Target, a minor tail protein from Gaiavirus (possibly a single domain of it): MRTRTLEVIAPITPDMEVDVLRWLNRESFEIMAEDRGLMVIDYIETELDPKTISRESRELMPDARWVEFKVVCKYQPEIEELLNQHLGRQDD

Starting binder, a 65-residue miniprotein: SLTYKIFLTFEDGKLIAKVYDENNEEKEKPVELDDKGRAIIKIDGDKVVLPASPDKDYFFIVRFN

The site combines a target strand, running from R4 to P11, with neighboring helices. The binder's last strand pairs with that strand through the backbones of I61, R63 and N65. The helices offer nonpolar side chains, including M16, W23, M32 and L60, among charged ones such as D19, E27, D35, R36 and E56. Every structure and binding effect described here is a computational prediction, with no experimental measurement behind it.

Each mutant is made from the best design so far, called the reference, and is compared with it. All edits are to the binder.

The first mutant, A52->F + F59->V, is predicted to bind the target much more weakly, all told. It finds no reliable binding position. In the reference, the binder's F59 rests against the target's P11, S57 and W66, while loop residue A52 makes no lasting contact. Valine is probably too short to replace the ring, although the new bulk at position 52 may also interfere. The starting design remains the reference.

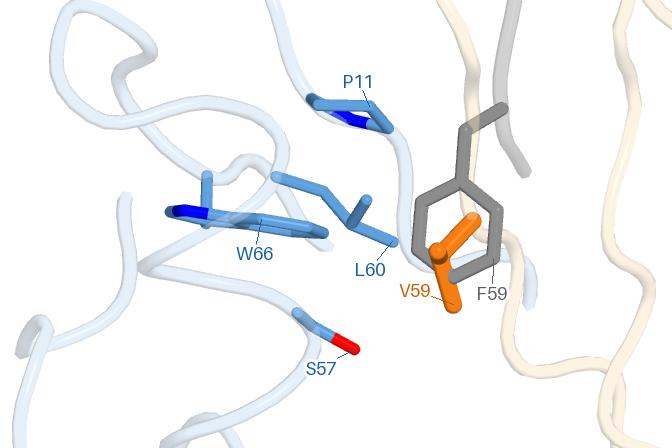
F59->V beside the target's P11, S57, L60 and W66, with the old side chain in gray, the new one in orange and target residues in blue. These views use one predicted model apiece and draw its polar contacts as dashes; the description keeps to bonds found in a majority of the models.

With E22->Q + S53->N, predicted engagement of the target intensifies greatly. Position 22 stays clear of the target, but N53 donates a hydrogen bond to the target's D19, which serine did not, plausibly because the amide reaches farther. Elsewhere, the binder's K36 and R38 gain salt bridges to the target's E27, while its K56 loses one to D19. The benefit cannot be divided between the edits, and both pass into the new reference.

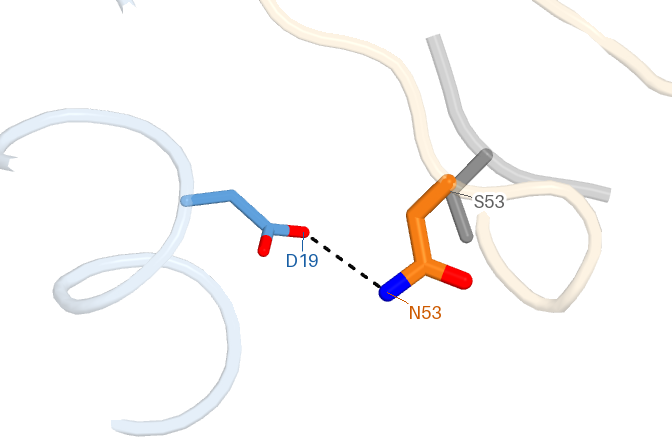
S53->N and the target's D19.

F7->W + F64->L + N65->H on the binder sends predicted binding sharply down. No dependable complex emerges. The reference sets F7 against the target's L60 and F64 against its L6 and R36, while N65 hydrogen-bonds to its T5 and E7. A larger ring, a smaller hydrophobe or a different hydrogen-bonding group could each spoil this fit. None is kept.

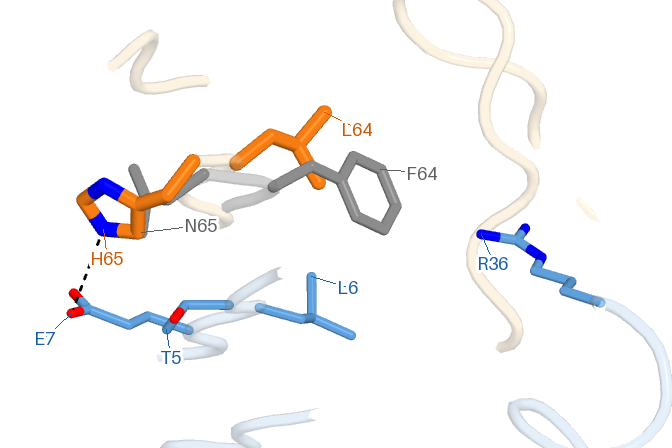
N65->H and F64->L with the target's T5, L6, E7 and R36.

There is reason to expect that L50->K + K56->Q + R63->M makes binding far weaker. The mutant's placement is uncertain, so only the old contacts offer clues. The binder's L50 lies against the target's V8, a poor setting for a charge, and its R63 forms a salt bridge with the target's E7 that methionine cannot make. Its K56 only grazes the target's D15. The reference stands.

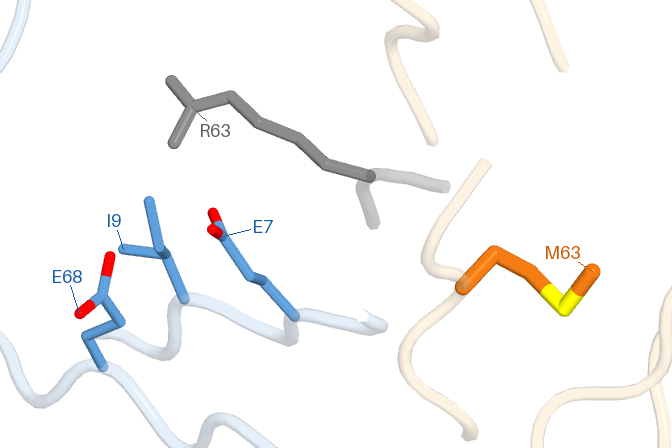
R63->M near the target's E7, I9 and E68, with the mutant overlaid on the earlier design's pose.

According to the model, P51->V + Y58->F + F64->W probably impairs recognition severely. The mutant has no well-defined position on the target. The binder's P51 normally nestles against the target's V20, W23 and L24, and its ring restrains the loop in a way valine cannot. Phenylalanine removes the hydroxyl that links Y58 to the target's D19, and tryptophan may crowd the space by the target's L6 and R36. The causes cannot be separated, and the set is discarded.

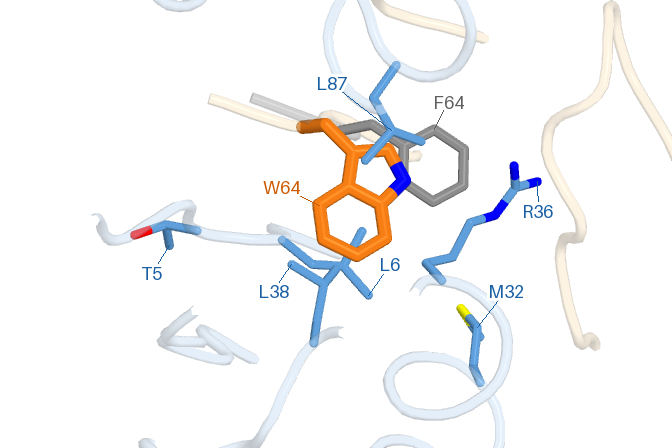
F64->W among the target's T5, L6, M32, R36, L38 and L87.

Overall, the K36->I + Y58->E mutant is expected to bind far more weakly. It cannot be placed with confidence. The binder's K36 lies along the target's W23 and pairs with E27, and isoleucine offers only the nonpolar half of that arrangement. Glutamate at binder position 58 takes away a ring that covers the target's M16 and would bring negative charge close to D19. Neither edit is retained.

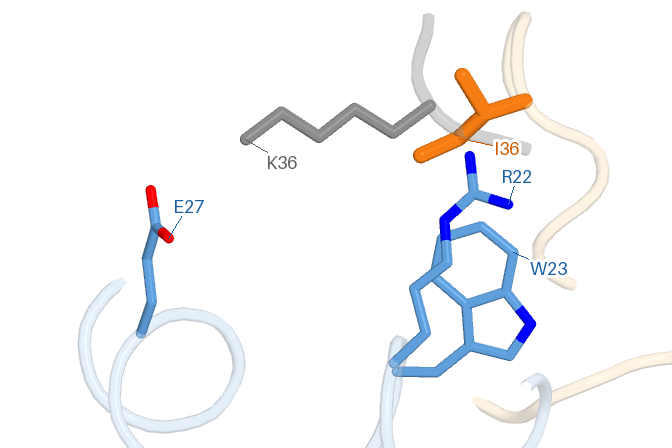
K36->I with the target's R22, W23 and E27.

Modelled engagement wanes steeply with R38->E + D46->V + V62->I. Again the complex is poorly defined. The binder's R38 touches the target's W23, hydrogen-bonds to S28 and pairs with E27, so reversing its charge probably turns attraction into repulsion. Valine also gives up the salt bridge from the binder's D46 to the target's R36, while V62 has only slight contact with the target strand to begin with. The reference is unchanged.

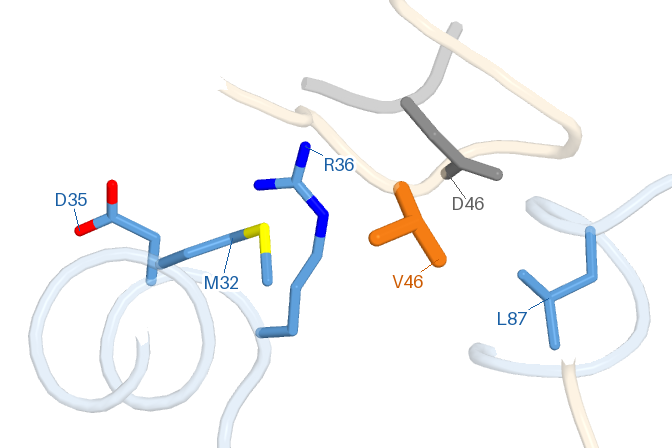
D46->V near the target's M32, D35, R36 and L87.

For K5->Q + I61->M + F64->Y, computed binding is far down against the reference. No convincing arrangement is found. Glutamine cannot keep the salt bridge between the binder's K5 and the target's E56. Methionine is less inclined to form a strand than I61, which pairs with and rests on the target's I9, and tyrosine adds a hydroxyl to the ring beside the target's L6. Any of these may contribute, and all are dropped.

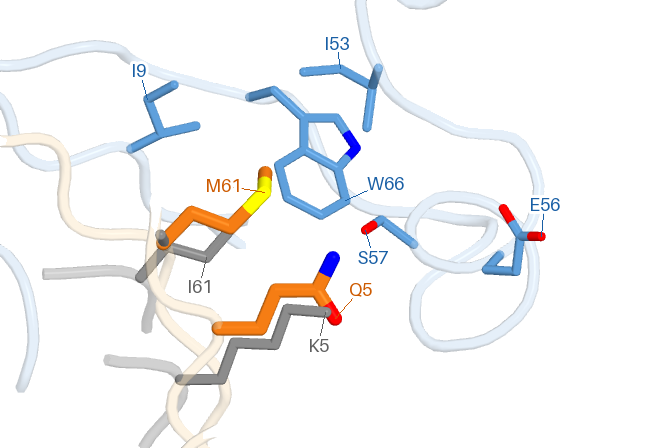
I61->M and K5->Q with the target's I9, I53, E56, S57 and W66.

E25->I + I40->V can be expected to make binding much weaker. Neither position holds a steady contact with the target, before or after. Yet the binder's R38 loses its salt bridge to the target's E27, and V49 leaves the target's S28 and I31, although F60 gains contact with the target's L24. A shift within the binder's sheet is possible, but the contacts do not reveal the cause. The reference stays.

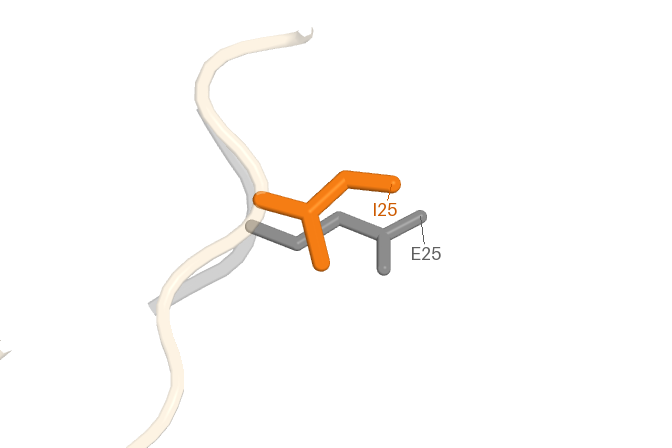
E25->I, with no target residue near enough to be drawn.

In the model, R63->Y + F64->R probably does serious damage to recognition. The binder settles into no trustworthy position. Neighbors in a strand point to opposite faces, so exchanging charged and aromatic character likely mismatches both: the target's E7 loses its positive partner, and an arginine arrives where the ring met the target's L6 and positively charged R36. The pair is set aside.

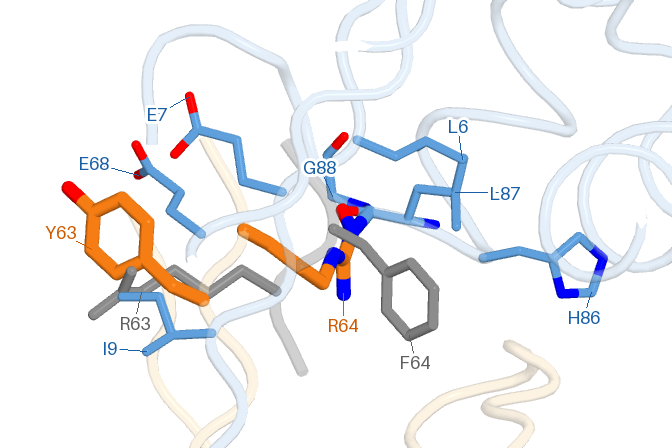
R63->Y and F64->R with the target's L6, E7, I9, E68, H86, L87 and G88.

On balance, the K5->R + K36->P + N53->K mutant is predicted to bind more weakly. The binder's K53 makes a salt bridge with the target's D19, but R5 fails to hold the target's E56, and P36 keeps neither W23 nor E27. The binder's R38 also lets go of E27. These losses apparently outweigh the gains, which include a salt bridge from the binder's D46 to the target's R4. The edits are not carried forward.

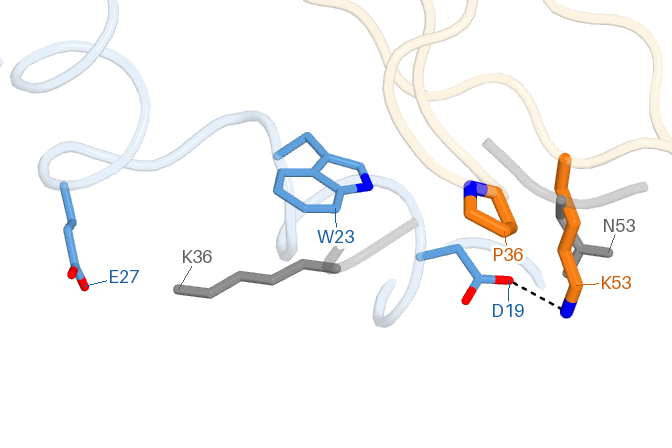
N53->K and K36->P with the target's D19, W23 and E27.

Under K42->R + D46->N + Y58->F, computed engagement intensifies. The binder's R42 reaches the target's D35 with a salt bridge that lysine did not make. N46 gives up the pairing with the target's R36 but also removes a negative charge near D35, which may be a useful trade. F58 still rests on the target's M16 and D19, and the binder's K56 regains its salt bridge to D19. The tyrosine hydroxyl thus seems dispensable here, which casts suspicion on the edits that accompanied Y58->F earlier. This mutant becomes the reference.

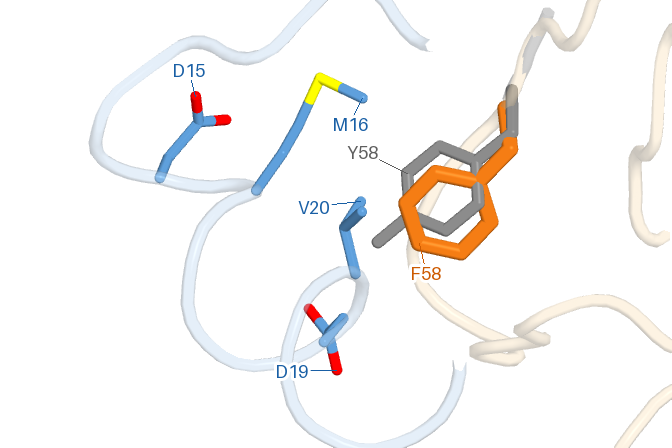
Y58->F with the target's D15, M16, D19 and V20.

R38->K + V48->E on the binder brings predicted binding far below the reference. The mutant lacks a credible bound position. Lysine keeps the charge but may be unable to span the target's W23, E27 and S28 as the broad arginine group does. The binder's V48 only brushes the target's M32, yet a glutamate there could disturb the binder's own sheet. Both edits are left behind.

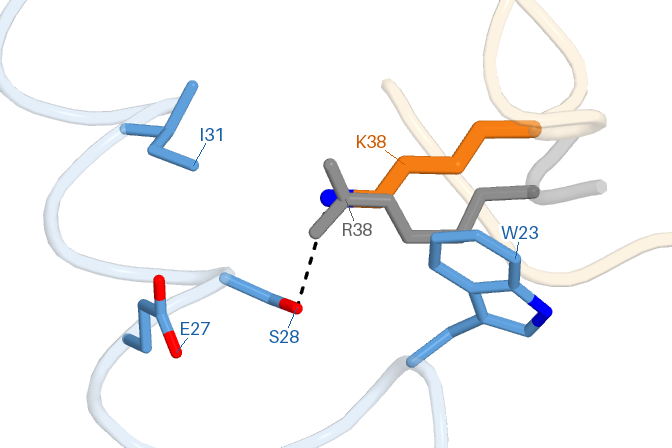
R38->K with the target's W23, E27, S28 and I31.

The expectation for K36->L + F59->L is weaker binding. The binder's L36 stays on the target's W23 but cannot pair with E27. L59 merely skims the target, where phenylalanine sat against P11, S57, L60 and W66. The binder's K5 and F7 also lose the target's E56 and L60, suggesting that this whole side loosens. The reference holds.

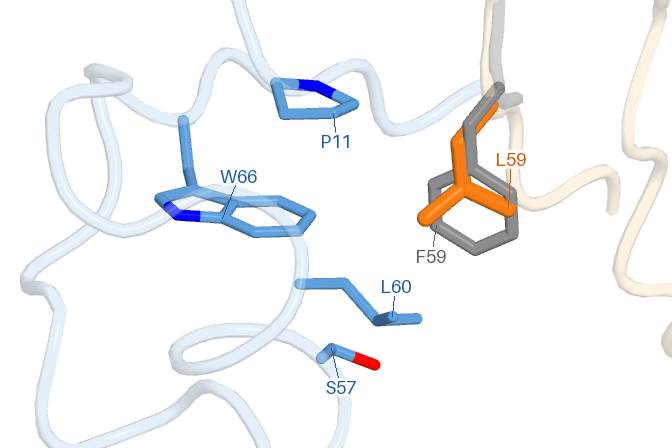
F59->L with the target's P11, S57, L60 and W66.

By the model's account, V48->I + F59->H + F60->Y probably impairs recognition greatly. No clear binding geometry results. Histidine puts a smaller, polar ring in the largely nonpolar site of F59, and tyrosine adds a hydroxyl where the binder's F60 meets the target's V8, A10 and L24. Burying polar groups is a plausible cost, though added bulk at position 48, near the target's M32, may matter too. None is adopted.

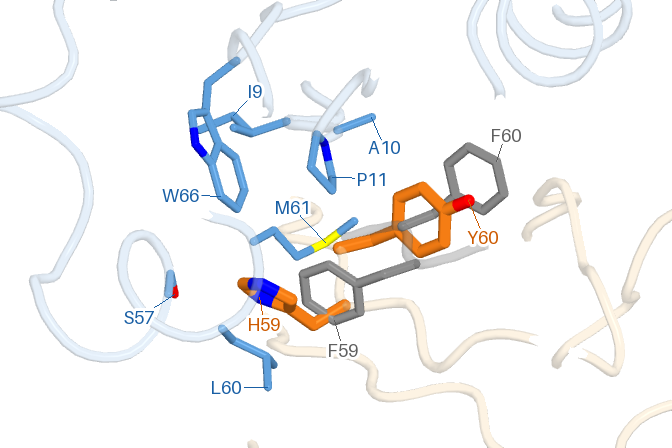
F59->H and F60->Y with the target's I9, A10, P11, S57, L60, M61 and W66.

All told, the L15->H + K29->Y + D44->E mutant is predicted to bind more strongly. None of these positions makes steady contact with the target in either form. The binder's P51 gains contact with the target's D19, and I61 stops resting on the target's I9 while keeping its backbone pairing. These small shifts do not explain the gain. All three edits are kept.

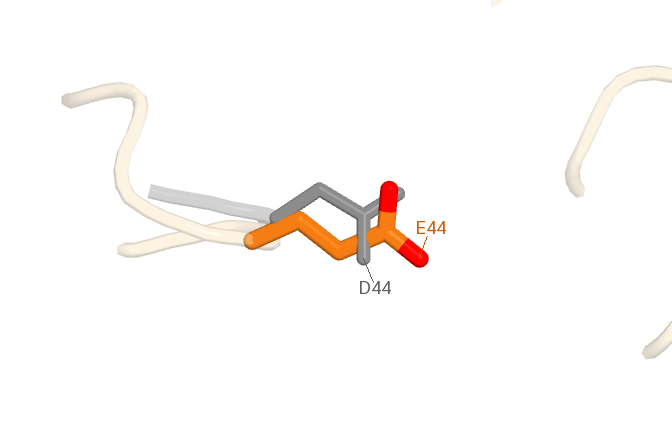
D44->E, which has no target residue close enough to show.

This last mutant is the best design overall and is predicted to bind far better than the start. It carries L15->H + E22->Q + K29->Y + K42->R + D44->E + D46->N + S53->N + Y58->F.

Its sequence: SLTYKIFLTFEDGKHIAKVYDQNNEEKEYPVELDDKGRAIIRIEGNKVVLPANPDKDFFFIVRFN

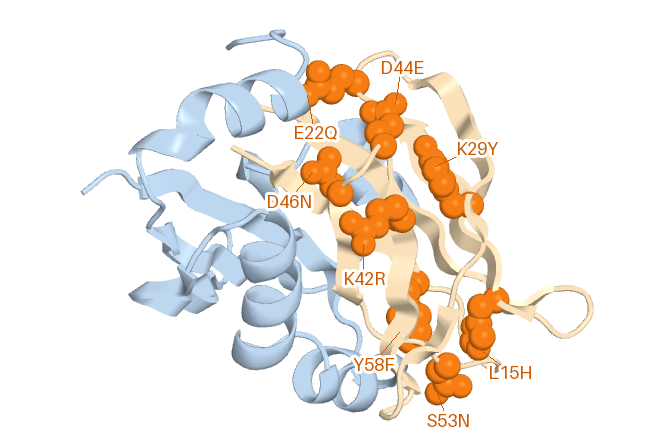
The whole final complex, with the target in pale blue, the binder in pale orange and side chains that differ from the start as orange spheres.

Against this target, the predictions favor a binder strand that pairs through I61, R63 and N65 with the target's I9, E7 and T5, with arginine at 63 to meet the charge of E7. They favor phenylalanine at binder position 59 against the target's P11, L60 and W66, at 60 against V8, A10 and L24, and at 64 against L6 and R36. An aromatic ring at binder position 58 covers the target's M16, while the binder's P51 and V49 supply compact nonpolar contacts around the target's W23 and M32.

Around this core, the favored designs answer the target's acids with positive or hydrogen-bonding side chains: K5 for E56, K36 and R38 for E27, R42 for D35, and N53 and K56 for D19, with a neutral N46 beside D35. The predictions argue against shrinking or adding polarity to the rings at 59, 60 and 64, enlarging the ring at 64, or removing the positive charges facing the target's E7 and E27. Since every mutant combines edits, these preferences are inferred from patterns, and even positions away from the interface can change predicted binding in either direction.